The target is vacuolar protein-sorting-associated protein 24 from Malassezia, or possibly one domain of it.

Target sequence: MQSVSRFLWGPSKEERVREVQRRLRQEQRALDREIRQIDQSVAKVKADIKRLARKSDNKNATMLAREVVRSNKHRMRLVTSKAQLNSISIQLQQQLGKG

Starting binder sequence: DDDDEDEFARLLDAFDRFAERLPPSTRRVIRIVIELLAELAHAFKGDPGSIGAVAAIAMSFLRRLRRQLAALEDDEDDEEDA

This is the structural model for those sequences.
Amino acid sequence: MQSVSRFLWGPSKEERVREVQRRLRQEQRALDREIRQIDQSVAKVKADIKRLARKSDNKNATMLAREVVRSNKHRMRLVTSKAQLNSISIQLQQQLGKG
Amino acid sequence: DDDDEDEFARLLDAFDRFAERLPPSTRRVIRIVIELLAELAHAFKGDPGSIGAVAAIAMSFLRRLRRQLAALEDDEDDEEDA
Repeated sequence: MQSVSRFLWGPSKEERVREVQRRLRQEQRALDREIRQIDQSVAKVKADIKRLARKSDNKNATMLAREVVRSNKHRMRLVTSKAQLNSISIQLQQQLGKG
Repeated sequence: DDDDEDEFARLLDAFDRFAERLPPSTRRVIRIVIELLAELAHAFKGDPGSIGAVAAIAMSFLRRLRRQLAALEDDEDDEEDA
């Protein structure tokens, strides 16, 4: 009988809040994957910077250092977005949860 | 009461257009949040107190996120100076 009630009227308001929170967590995990990809790319670029510095190729080393700075700024943007998703989940629980 | 629903829908539409001008990863996050909060507002149709709560959460998210991302976006504009 539960399944028939959900088919006819859909999930309760509390179930809809929980579903939104689950979808927010899925996006947070996607952001974590993107952050890890940035960390991997930055590590590779840092190794290249060290190689160029050993060869006294300061122009290319400086160019790659600027790439690292830009990548870290992108990383911070993802971290900020993740924090905001967590804040939304908390606010949903406080304002609409346990209904 | 009905005004809260209309104002919320207008706010989400305006921010959706703003989001299209942001970097792809930021745009995806904002679009997902807008869609999820719109789904909740629709599910709470006829419950103006709950719709008001959803709208308040959306406004807080959009204002806070826009401030934080604007500070970071100034640094991205420097990429063209290289």

All structures and mutational effects described here are computed, and none has been confirmed by experiment.

## Mutant 1: V29A

V29, in helix 2 of the binder, lies against target E27, L31, S81 and L85. Its replacement with alanine is computed to be unfavorable, and the starting design remains the parent. A29 only grazes target L85, which suggests that a methyl group is too small to fill this site.

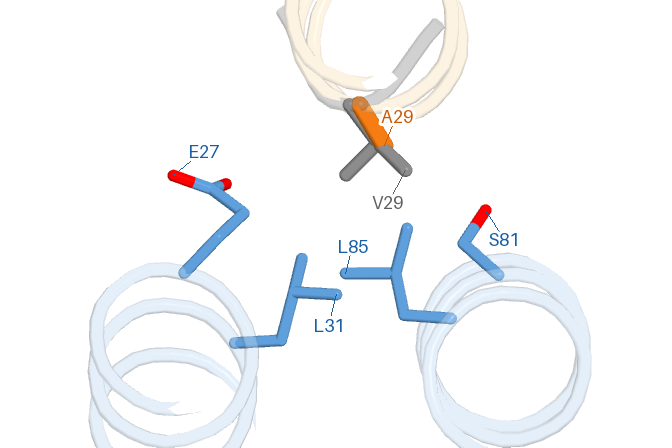
V29A beside target E27, L31, S81 and L85, with the old side chain in gray, the new one in orange and target residues in blue. Each close-up shows one of several predicted models, with close polar atoms joined by dashes; only those that persist from model to model count as bonds in the text.

## Mutant 2: V54L and L72Y

Both mutations are in binder helix 3, where V54 scarcely reaches target L96 and L72 rests on target M76 and R77. The pair ranks better and becomes the parent. L54 now packs against L96, while Y72 keeps only the R77 contact. Longer nonpolar reach at 54 or an aromatic ring against the arginine could account for the gain.

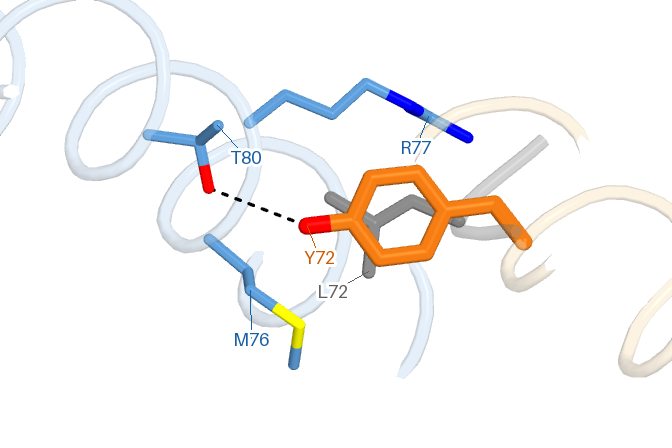
L72Y with target M76, R77 and T80.

## Mutant 3: I57V and L65E

In binder helix 3, I57 contacts target I88, Q91 and L92, and L65 brushes target Q84. The double mutant is a predicted loss and is discarded. V57 no longer reaches L92, and E65 makes only marginal contact with target S81 and Q84. Either reduced packing or the new charge may be responsible.

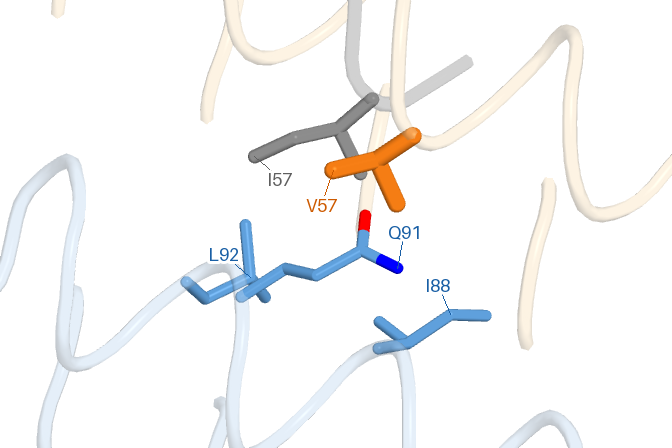
I57V with target I88, Q91 and L92.

## Mutant 4: I32L and L54F

Binder I32, in helix 2, meets target E27, and binder L54 meets target L96. The calculation finds little difference, so the parent is retained. L32 still contacts E27, whereas F54 lies on target L92 and Q95. Binder S50 gains a hydrogen bond to Q95, but binder F44, A53 and I57 lose contact with L96, Q95 and L92, respectively. These changes may roughly cancel.

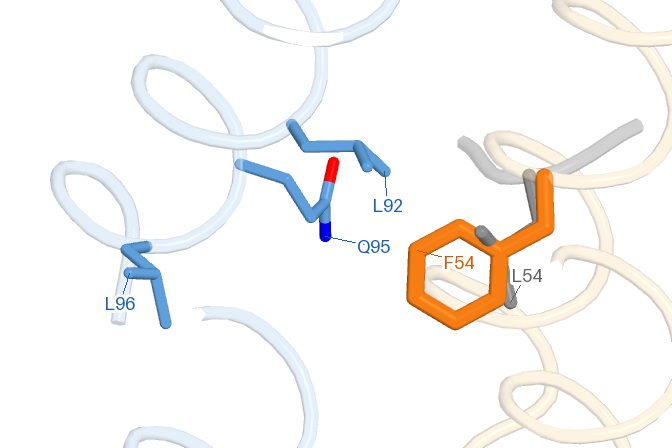
L54F with target L92, Q95 and L96.

## Mutant 5: S25I and L36W

In binder helix 2, S25 lightly touches target H74 and L78, while L36 covers target V20, R23 and L24. Together the mutations are strongly disfavored by the calculation and are not kept. I25 packs against target L31, H74 and L78, and W36 adds target E27, but binder F44 loses target L96. The extra bulk may disturb how the helix sits, though the contacts alone do not explain so large a drop.

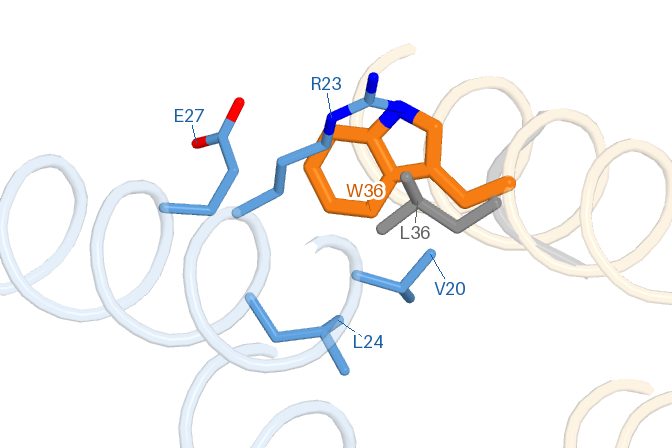
L36W with target V20, R23, L24 and E27.

## Mutant 6: L40F and E76Q

Binder L40, in helix 2, sits against target R16, V17, V20 and L92; binder E76, in helix 3, has no persistent partner in the parent. This mutant ranks far worse and is dropped. Q76 also lacks a partner, while F40 gains target L96 but leaves R16 and V20. Neighboring contacts rearrange, with binder F44 losing V17 and binder L36 exchanging target R23 for L92. The ring may fit poorly here, although E76Q could contribute.

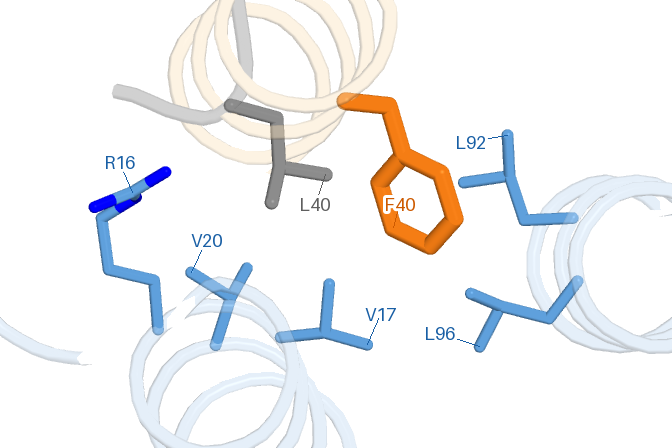
L40F with target R16, V17, V20, L92 and L96.

## Mutant 7: E39Y and L40E

Binder E39 forms a salt bridge with target R23, next to the contacts of binder L40 with target R16, V17, V20 and L92. The combination is predicted to impair binding severely, and the parent stands. No reliable bound arrangement emerges. Removing the ion pair and placing a carboxylate among nonpolar side chains are both plausible causes.

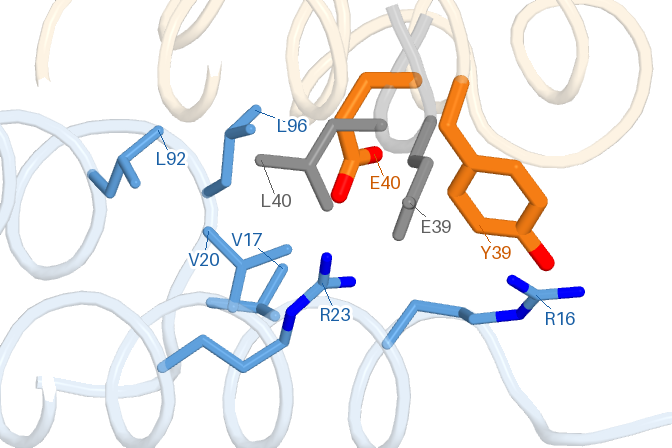
L40E and E39Y laid onto the parent's pose, with target R16, V17, V20, R23, L92 and L96.

## Mutant 8: A43N and F44E

Further along binder helix 2, A43 contacts target R16, and F44 contacts target K13, V17 and L96. A large predicted loss follows, and neither mutation is retained. The binder cannot be placed with confidence. Glutamate is probably a poor substitute for a ring that covers V17 and L96, even with K13 nearby, but its effect is not separated from that of A43N.

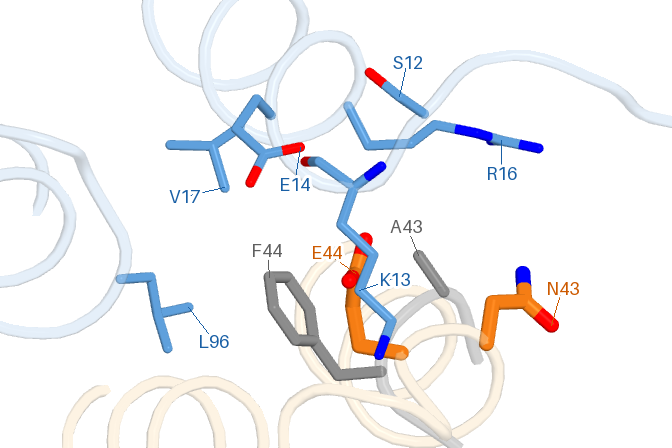
F44E and A43N laid onto the parent's pose, with target S12, K13, E14, R16, V17 and L96.

## Mutant 9: V33E

V33, in binder helix 2, rests on target I88. Glutamate here is computed to be highly unfavorable and is not adopted. The modelled pose becomes uncertain, most likely because a charged group would have to shed water to lie against a hydrocarbon side chain.

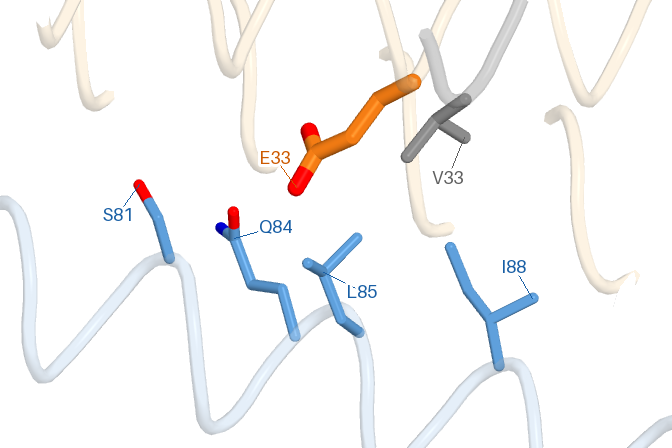
V33E with target S81, Q84, L85 and I88.

## Mutant 10: I32V and L36G

Both mutations shorten side chains in binder helix 2: I32 contacts target E27, and L36 contacts target V20, R23 and L24. The pair is favored by the calculation and becomes the parent. G36 retains only faint contact with V20 and R23, V32 shifts onto R23 and L24, and binder R28 gains packing against E27. Less bulk may let the helix settle more comfortably, consistent with the poor result for the mutant containing W36, though neither mutation is tested alone.

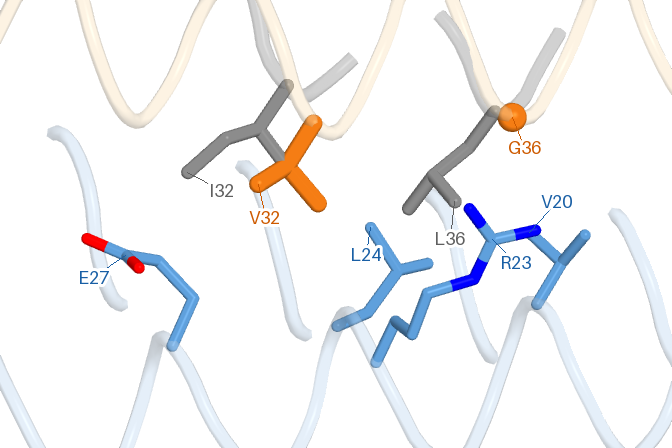
L36G and I32V with target V20, R23, L24 and E27.

## Mutant 11: I30V

I30 is in binder helix 2 but makes no consistent contact with the target. The mutant ranks about level with the parent, which is kept. V30 likewise has no partner, so the missing methyl group probably matters little to the interface.

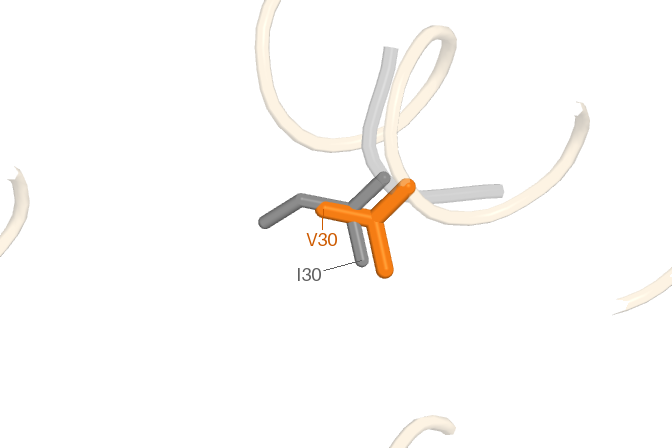
I30V, with no target residue close enough to be drawn.

## Mutant 12: L37R

L37, in binder helix 2, only skims target L92. Arginine is predicted to weaken binding greatly and is rejected. No dependable pose is obtained. Losing so light a contact hardly explains this; the long, charged side chain may instead disrupt the binder's own packing or intrude on the nonpolar interface.

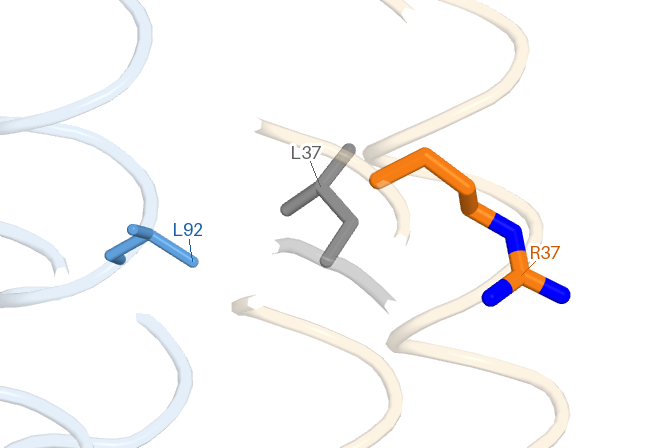
L37R laid onto the parent's pose, with target L92.

## Mutant 13: V29N

Binder V29 still contacts target E27, L31, S81 and L85. With asparagine in its place the design ranks far worse, leaving the parent unchanged. The complex is no longer confidently predicted. A polar amide seems to suit the two target leucines even less than the undersized alanine does.

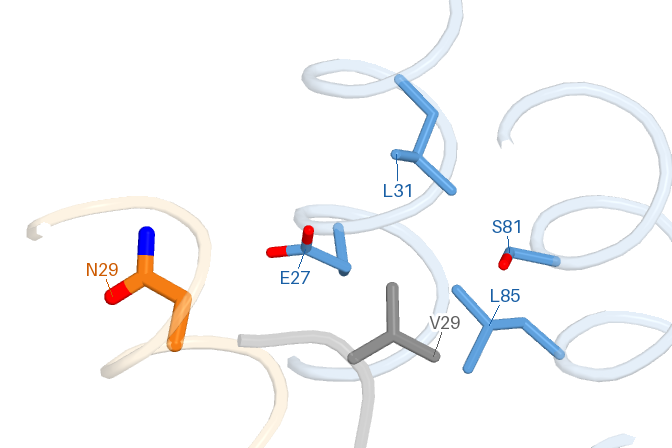
V29N laid onto the parent's pose, with target E27, L31, S81 and L85.

## Mutant 14: I57T

In this parent, binder I57 lies against target I88 and Q91. Threonine brings a large predicted loss and is not carried forward. The binder's placement becomes unreliable. Threonine is both shorter and more polar than isoleucine, and with the earlier mutant containing V57, this points to a need for a full-sized nonpolar side chain.

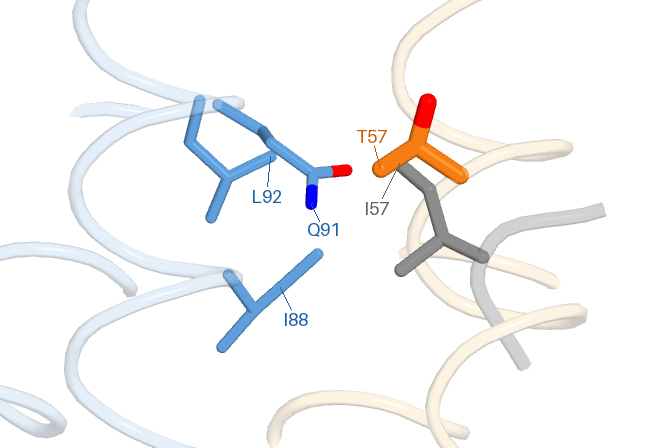
I57T with target I88, Q91 and L92.

## Mutant 15: R64Q

R64, in binder helix 3, makes only glancing contact with target Q84 and S87. The mutation is predicted to improve binding, and this mutant becomes the parent. Q64 packs against Q84 and hydrogen-bonds to it. Binder Q68 also gains a hydrogen bond to Q84, and binder V32 contacts target E27. The shorter, neutral amide probably pairs more readily with the target glutamine.

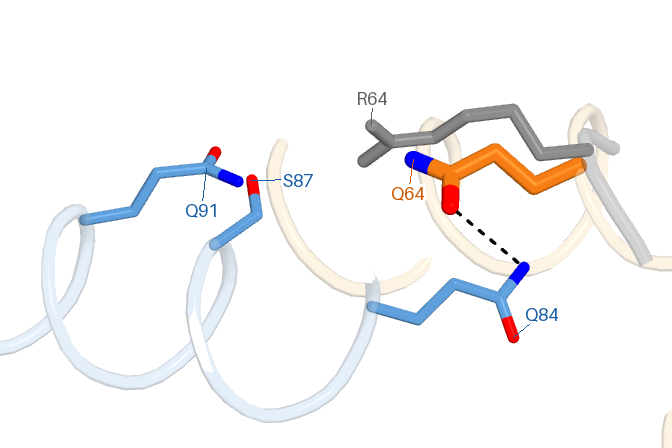
R64Q with target Q84, S87 and Q91.

## Mutant 16: V29T and A41G

In binder helix 2, V29 contacts target E27, L31, S81 and L85, whereas A41 has no stable partner. The pair is computed to be unfavorable and is set aside. T29 hydrogen-bonds to E27 and keeps L85 but loses L31 and S81, and binder Q68 loses its bond to target Q84. The new bond apparently does not repay these losses, although G41, still away from the target, might also loosen the helix.

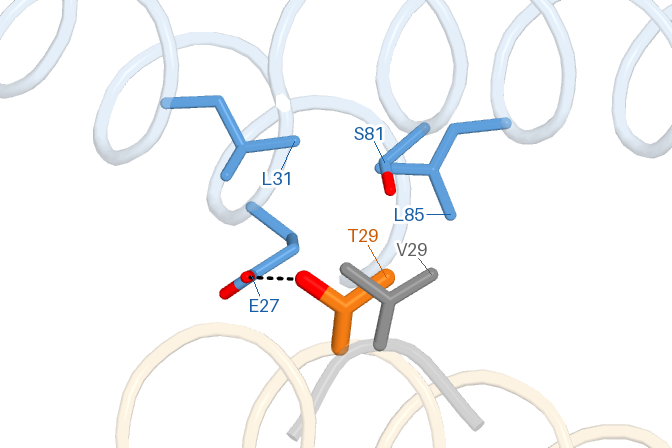
V29T with target E27, L31, S81 and L85.

## Final design and target preferences

The best design is mutant 15, which carries I32V, L36G, V54L, R64Q and L72Y. It ranks far better than the starting design, and its interface is predicted with confidence.

Final binder sequence: DDDDEDEFARLLDAFDRFAERLPPSTRRVIRVVIEGLAELAHAFKGDPGSIGALAAIAMSFLRQLRRQLAAYEDDEDDEEDA

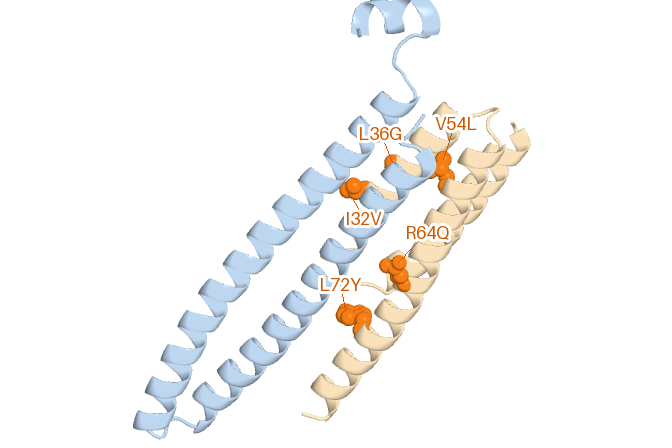
The final complex, with the target in pale blue, the binder in pale orange and side chains that differ from the start as orange spheres.

The predictions favor a nonpolar face on binder helices 2 and 3. Binder V29 fits against target L31 and L85, V33 against target I88, and I57 against target I88 and L92; single polar or charged substitutions at each are strongly disfavored. Binder L40 and F44 extend this face over target V17, V20, L92 and L96, although their importance is inferred from double mutants. Binder F61, never varied, also covers I88.

Around this face, the calculation favors glutamine at binder position 64, which joins Q68 in hydrogen bonding to target Q84. Binder L54 with Y72, and the small V32 with G36, are favored as pairs. The modelled complex also retains salt bridges from binder R28 to target E27 and E34, and from binder E39 to target R23.

The predictions argue against charge at binder positions 33 and 37, against smaller or polar residues at 29 and 57 and, less certainly, against large aromatic rings at 36 and 40. A close fit on the target's nonpolar surface appears to matter more than added bulk.